The target is ketosteroid isomerase from Actinomycetes.

Target sequence: MAEAAIRQRIDDAVGAVRSRDIDTLTSLYAPDVVSFDVGAPLRYTGRDNKRRAWDEFFAAYAGPIAYDVHELNVTTQGDVAFVHSLNHVSGTLVNGRVTDMWVRWTACFTRVDGVWLVAHDHVSVPADLEFGKAMVNLTP

Starting minibinder: GLRERLARLAEGASYNEFLNLAFSPEYDAIFLGEYLAALAESPPDSPRARRLRRDIREAVLRLAREFGIEGYDPDNVEDAYAVYRRAVERLQ

The two are predicted to dock like this:
């Protein structure tokens, strides 16, 4: 079933994050993926640029990265699917600072030659509009 | 000032730079100061005051943990100012 295949792709991605398996992570994305991340730039276009973003993500952490997908909802129709979740990310930065945050993740998949690939995804945190602050400390 | 400097550093920040800024005690101290100033200007029982008190509580807890500050009530405004001042001194 399409939903089961998509959930398996996401499980594989979670494992790849925890093991820093950049090749498996890169294979998740369509060659022409468009990705929106918490930080600049406004968008990443292309699988190679998304790979570089993951390289920078991994380079930020000294040691284990905890990464979990929660409240995952999968909607599929034909060769298209979209998901949304709250992802829990924590670890110790190379400067020794501990991070622990919940981010909002939305991903849009297309099936190409029997393989579900991420054509678009979006990671965000809420903004405090009064103070212009990214809210990294909210919890479900 | 620190707020202006933080804004320049955060403009165009990559995810890695964002993490280093957002989880820093400087970031918490800057916003705690802003929250306290805003609370002083807010009607005491307003939705704004309630939101500010929640934000103050959380920033105070993180800063107190960072600097080993004990013996405070994070819901008490005077204690929140004391934690703020201690944090600013440590960050000098």
């Amino acid at each position: 079933m399409a939903e089961a295949a998509i959930r398996q792709r996401i499980d594989d991605a979670v494992g790849a994050v925890r093991s820093r398996d950049i090749d498996t992570l890169t294979s998740l994305y369509a060659p022409d993926v468009v990705s929106f991340d918490v930080g600049a730039p406004l968008r990443y276009t292309g699988r190679d640029n998304k790979r570089r973003a993951w390289d920078e993500f991994f380079a930020a952490y000294a040691g284990p990265i905890a990464y979990d997908v929660h409240e995952l909802n999968v909607t599929t129709q034909g060769d298209v699917a979209f998901v949304h979740s709250l992802n829990h990310v924590s670890g110790t930065l190379v400067n020794g600072r501990v991070t622990d945050m919940w981010v909002r993740w939305t991903a849009c998949f297309t099936r190409v030659d029997g393989v579900w690939l991420v054509a678009h995804d979006h990671v965000s945190v809420p903004a405090d509009l009064e103070f212009g602050k990214a809210m990294v400390n909210l919890t479900p | 000032g620190l707020r202006e400097r933080l804004a320049r550093l955060a403009e165009g920040a990559s995810y890695n730079e964002f993490l280093n800024l957002a989880f820093s005690p400087e970031y918490d101290a800057i916003f705690l100061g802003e929250y306290l100033a805003a609370l002083a200007e807010s009607p005491p029982d307003s939705p704004r005051a309630r939101r500010l008190r929640r934000d103050i509580r959380e920033a105070v807890l993180r800063l107190a943990r960072e600097f080993g500050i004990e013996g405070y009530d994070p819901d008490n405004v005077e204690d929140a100012y004391a934690v703020y001042r201690r944090a600013v001194e440590r960050l000098q």

Every structure and every change in binding here is a computed prediction, with nothing measured at the bench.

## Candidate 1

We begin with Y27T and E66Y in the binder, and the predicted effect on affinity is detrimental. Y27 lies against target K133 and hydrogen-bonds to the backbone of target A134, while E66 forms a salt bridge with target R97. Neither replacement keeps those contacts, so either loss could matter. The starting sequence remains our working design.

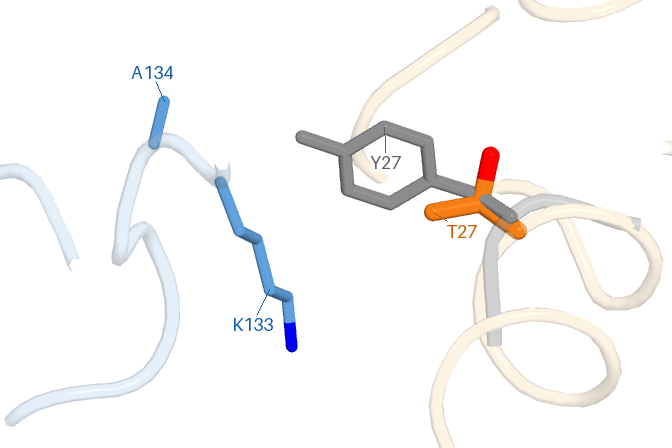
Y27T beside target K133 and A134, with the old side chain gray, the new one orange and target residues blue. These views use one predicted model apiece and draw its polar contacts as dashes; some don't hold up in repeat predictions, and the text doesn't count them.

## Candidate 2

Next come S14G and Y15W. The predicted verdict is an equivalent binder. Tryptophan keeps the tyrosine's contacts with target F57 and M101 and adds D37 and V38, while position 14 still only grazes the target. Binder L19 loses target M101, so gains and losses may cancel. We keep neither substitution.

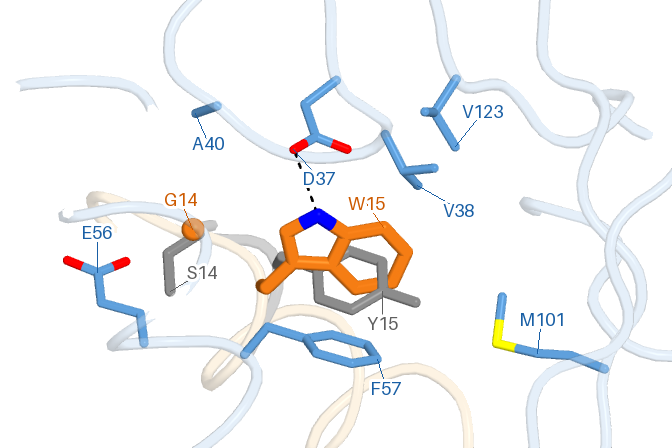
Y15W and S14G, with target D37, V38, F57 and M101.

## Candidate 3

Against the working design, the P25I, E34L variant loses on predicted affinity, and we drop it. The new side chains still meet target R97 and F131, respectively. The cost may be indirect, since binder Y27 loses its hydrogen bond to target A134.

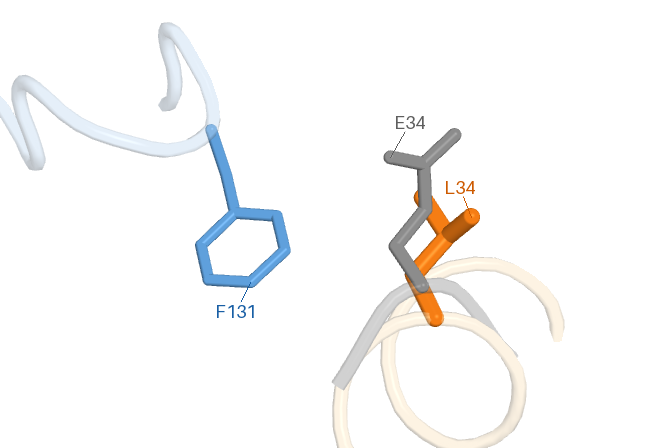
E34L beside target F131.

## Candidate 4

Following L19V and Y35F, the binder is predicted to bind more strongly. The smaller valine keeps target L93 but releases Y61 and M101, and binder Y15 now reaches target A60 and Y61, perhaps because it has more room. F35 touches target K133 as well as F131. We can't divide the credit, and both enter the working design.

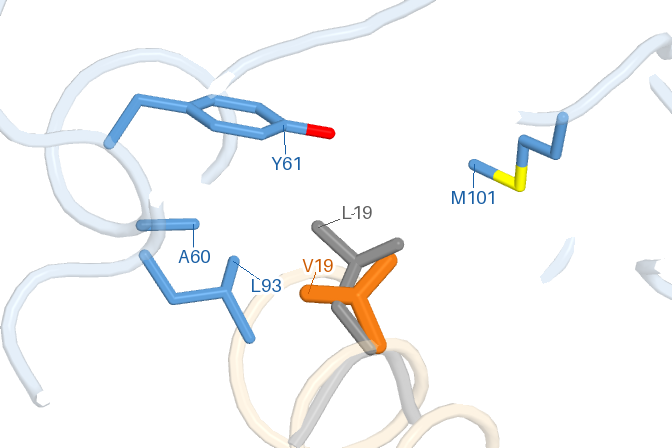
L19V among target A60, Y61, L93 and M101.

## Candidate 5

Now take Y15F, F18R, F31Y and E34D. The expected effect on affinity is severely detrimental. Position 15 withdraws from target F57, Y61 and M101, and R18 abandons target V38, A134 and V136, a nonpolar patch probably ill suited to a charge. Positions 31 and 34 stay in contact. We keep none of this.

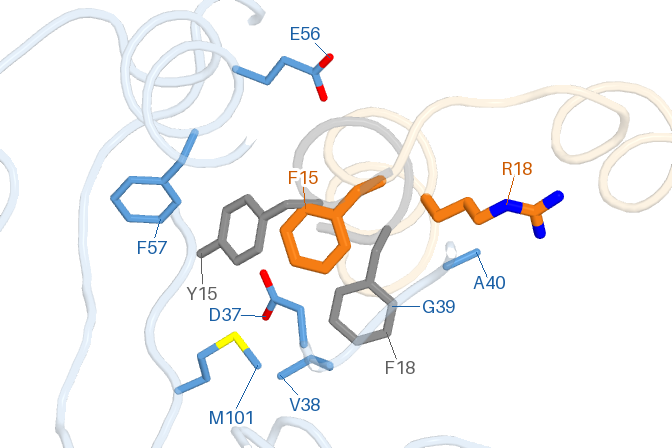
Y15F and F18R, with target V38, F57 and M101.

## Candidate 6

For Y15V, Y27E, E34D and F35L, the computed verdict is a greatly impaired binder, which we discard. V15 retains target F57 but seems too short for Y61 and M101. E27 gains a salt bridge with target K133 while giving up the bond to A134, and L35 retains only target F131.

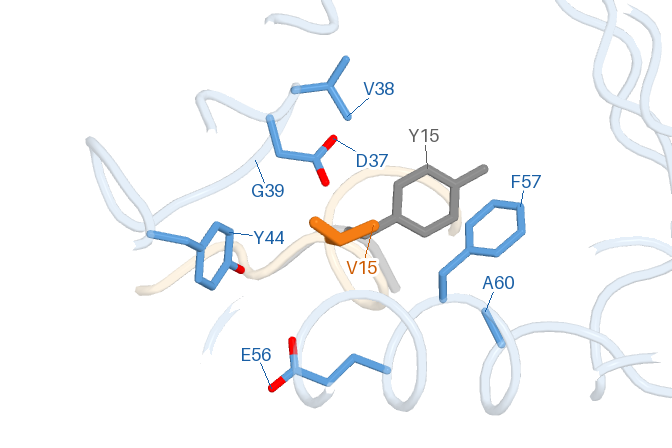
Y15V near target D37, V38, F57 and A60.

## Candidate 7

Here we combine S14G, Y15W, A22V and N76D, and the variant wins on predicted affinity, becoming the working design. W15 keeps a hydrogen bond to target Y61 and extends to the hydrophobic V89 and V103. G14 bonds backbone to backbone with target A40, V22 stays on target V136, and D76 makes no lasting contact.

Why did S14G and Y15W only tie before? Possibly the smaller V19 now lets the indole ring settle, although the accompanying substitutions may also contribute.

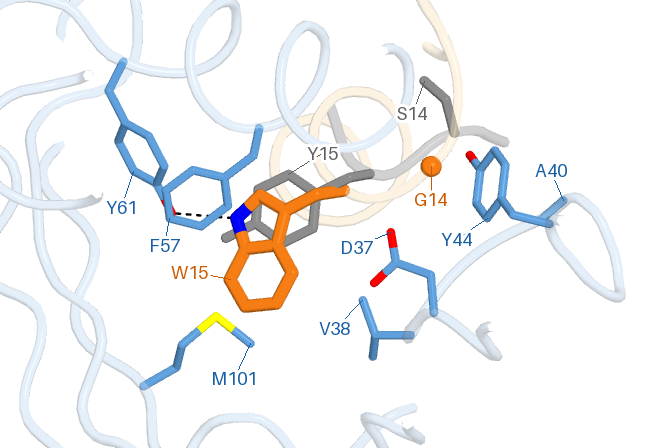
Y15W and S14G among target V38, A40, F57, Y61 and M101.

## Candidate 8

With F23I, F35H, R51E and E66A, modelled binding is weaker, so the working design stands. Position 23 loses target M101 and its backbone hydrogen bond to target R97, and H35 loses target K133. The salt bridges from binder R51 and E66 to target E130 and R97 also vanish, leaving several plausible causes.

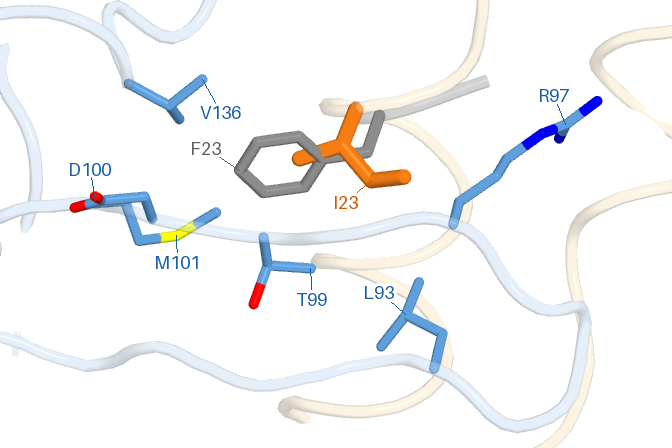
F23I beside target L93, R97, T99, M101 and V136.

## Candidate 9

The predicted effect of E17K, F18I, F23L and A38L is severely detrimental, and we set them aside. The binder can't be placed reliably, so we have no new contacts to read. F18 and F23 both cover target M101 and V136, and smaller aliphatic groups may fill that space poorly.

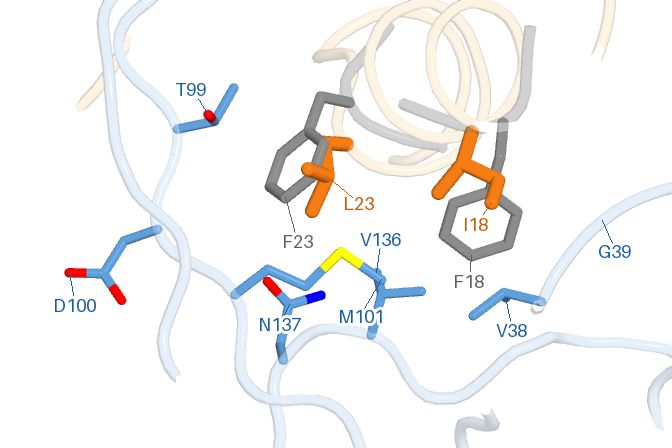
F23L and F18I, with target V38, T99, M101 and V136.

## Candidate 10

Consider N16A, V19P, F23I and I30F. The prediction is a much poorer binder, and we pass. A16 cannot make the side-chain hydrogen bond to target E56, I23 holds only target T99, and F30 finds no partner. P19 still meets target L93, but proline lacks an amide hydrogen and may distort the binder's second helix.

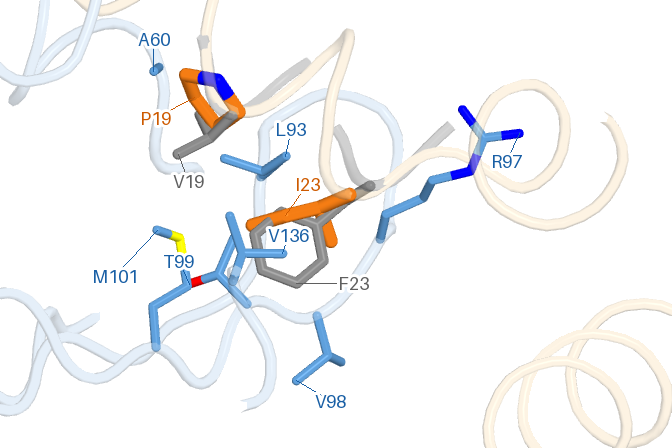
F23I and V19P near target L93, R97, T99 and M101.

## Candidate 11

Against the working design, A13V with F35L loses heavily on predicted affinity and goes no further. V13 still touches target E56 but loses its backbone hydrogen bond there, perhaps because a branched residue reshapes the loop. L35 gives up target K133, and binder W15 loses target V103. These modest shifts don't fully explain so large a drop.

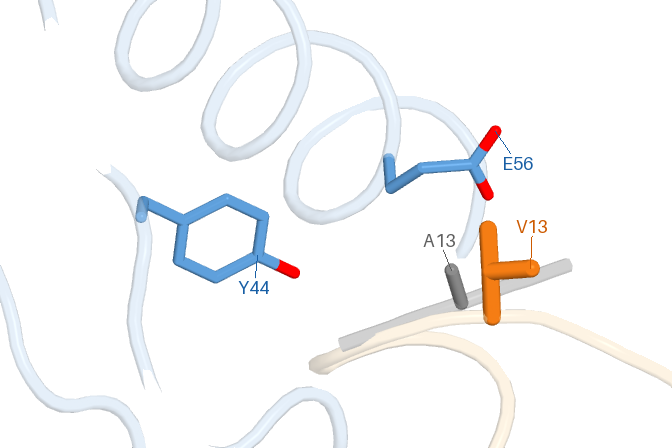
A13V beside target Y44 and E56.

## Candidate 12

After Y27M and A38I, we expect weaker binding and keep neither. I38 meets target F131 just as alanine does, but methionine loses the tyrosine's hold on target K133 and A134. That echoes the first candidate and suggests the ring and hydroxyl are useful here.

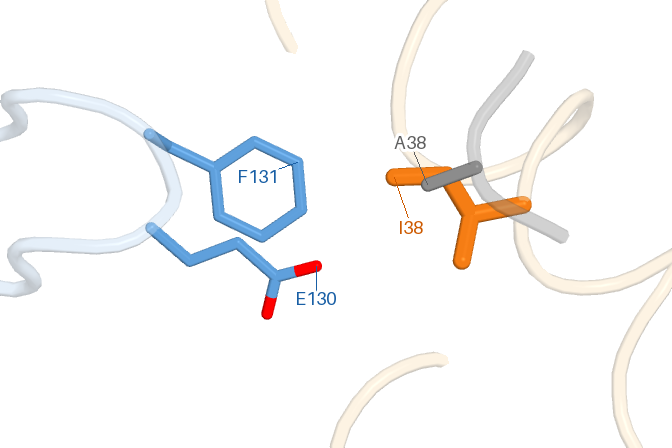
A38I beside target E130 and F131.

## Candidate 13

Together, A13G, V19L, F35Y and R65A have a detrimental effect on computed affinity, so we leave them behind. Leucine reclaims target Y61 and M101, while binder W15 loses Y61 and shifts toward target D37, as in the second candidate. This supports the idea that positions 15 and 19 compete for space, though G13 also loses target E56.

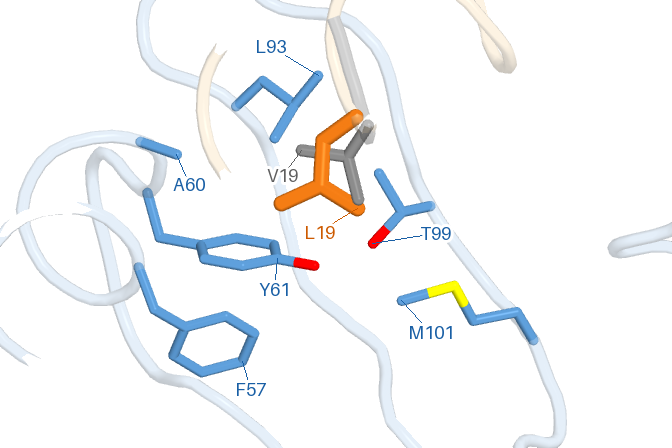
V19L among target F57, Y61, L93 and M101.

## Candidate 14

What about F35Y and D55Q? The predicted verdict is an equivalent binder, so the working design stays. Q55 replaces a like-charge encounter with target D128 by a hydrogen bond, while Y35 keeps target F131 but loses K133. The effects may offset each other, or both may be small.

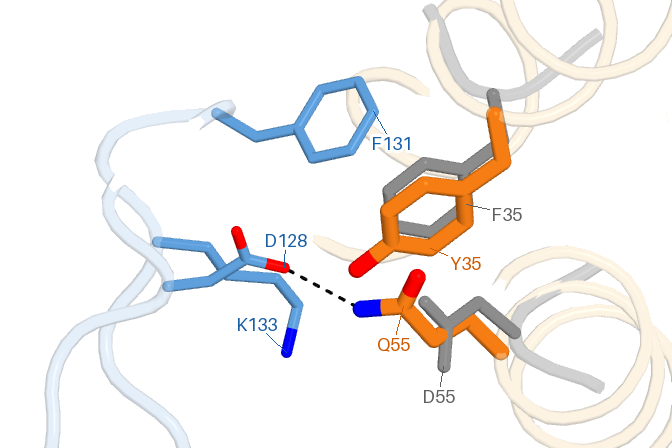
F35Y and D55Q, with target D128, F131 and K133.

## Candidate 15

The A13V, F31D variant loses by a wide margin on predicted affinity, and we drop it. D31 forms a salt bridge with target K133 but leaves F131, suggesting that charge is a poor substitute for aromatic packing. Be careful, though: A13V again removes the hydrogen bond to target E56 and could account for much of the loss.

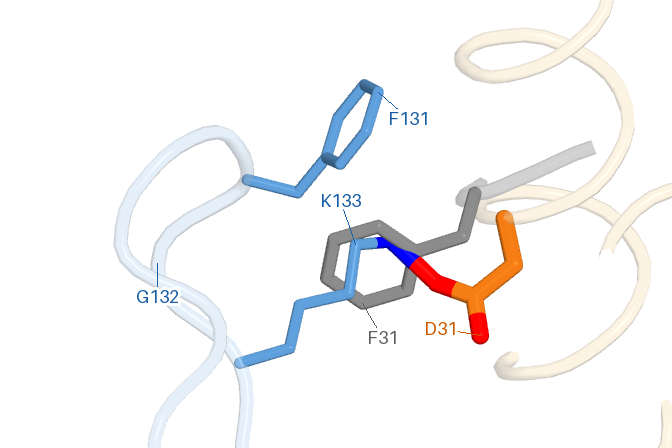
F31D beside target F131, G132 and K133.

## Candidate 16

Following F18L, V19I, F31L and R51P, predicted binding is far weaker, and we keep none. No dependable bound arrangement emerges. We have removed rings facing target V38 and F131 and put proline in a helix, at a position that paired with target E130. Any of these might be responsible.

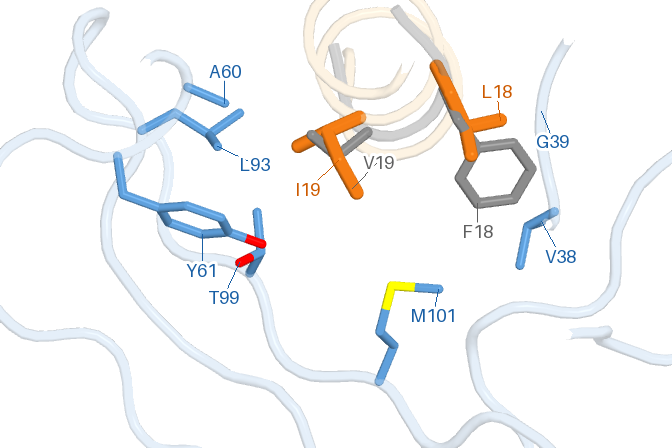
F18L and V19I near target V38, Y61, L93 and M101.

## Candidate 17

For G14I, F18R, F23D and R48N, the expected effect is severely detrimental, and the working design holds. The modelled complex is too uncertain to interpret. Charges replace the phenylalanines covering target M101 and V136, and burying them there would probably be costly.

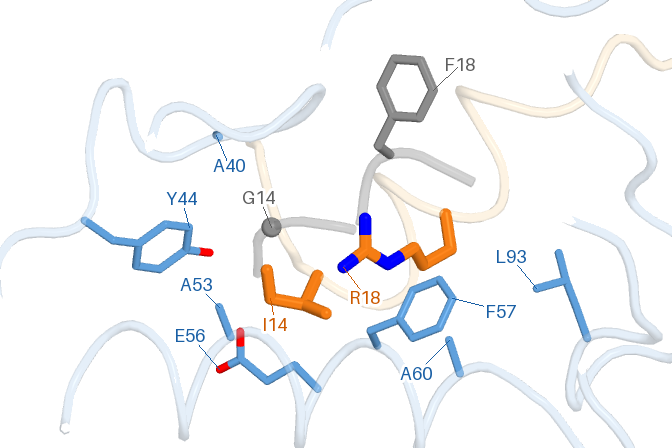
F18R and G14I, with target A40, Y44, E56 and F57.

## Candidate 18

Now W15F, N20D, V22A and F23Y. The computed verdict is a badly impaired binder, which we discard. F15 cannot donate a side-chain hydrogen bond to target Y61 and no longer reaches V89, M101 or V103. Y23 bonds to the backbone of target D100 but loses R97 and M101. Poorer hydrophobic coverage is a likely cause.

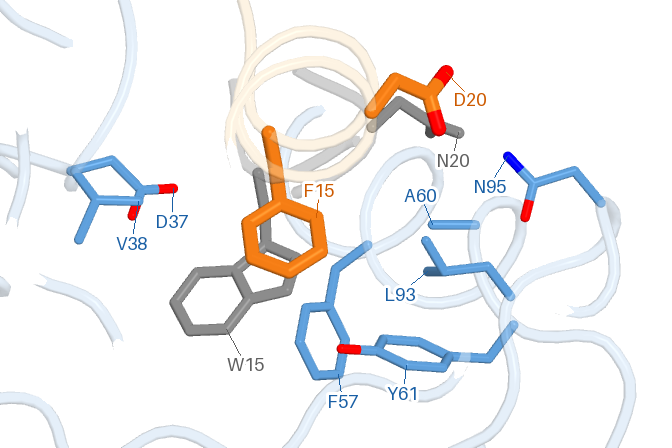
W15F and N20D, with target F57, Y61, L93 and N95.

## Candidate 19

Against the working design, the G1S, W15Y, V22A, V83I variant loses on predicted affinity and isn't kept. Y15 preserves the hydrogen bond to target Y61 but misses V89 and V103, and binder A13 and N16 lose their bonds to target E56. A22 still meets target V136, and positions 1 and 83 make no stable contact, so the smaller ring is our main suspect.

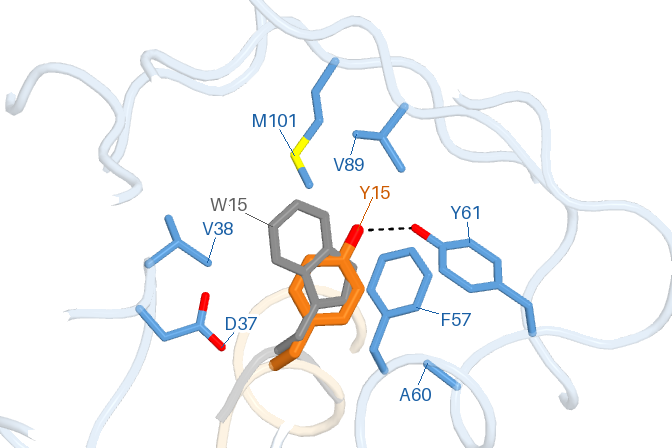
W15Y among target F57, Y61, V89 and M101.

## What the predictions favor

The best design is candidate 7, carrying S14G, Y15W, L19V, A22V, Y35F and N76D. It is predicted to bind far better than the starting sequence.

Final sequence: GLRERLARLAEGAGWNEFVNLVFSPEYDAIFLGEFLAALAESPPDSPRARRLRRDIREAVLRLAREFGIEGYDPDDVEDAYAVYRRAVERLQ

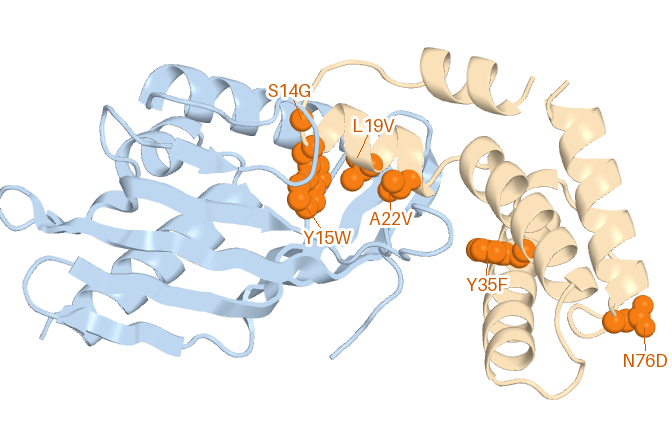
The final complex, with the target pale blue, the binder pale orange and side chains that differ from the start as orange spheres.

So what does this target want? Substitutions always came in groups, so our lessons about single positions are inferences. The predictions favor an aromatic face on the binder's second helix: tryptophan at 15 reaching target Y61, V89 and V103, and phenylalanines at 18 and 23 over target M101 and V136. Alongside them, they favor a compact valine at 19, valine at 22, and small loop residues at 13 and 14 whose backbones bond to the target.

Around target F131, K133 and A134, they favor tyrosine at binder position 27 and aromatic rings at 31 and 35. They argue against shrinking these rings, putting charges on the hydrophobic patches, crowding binder W15, placing valine at 13 or introducing proline into the contacting helices.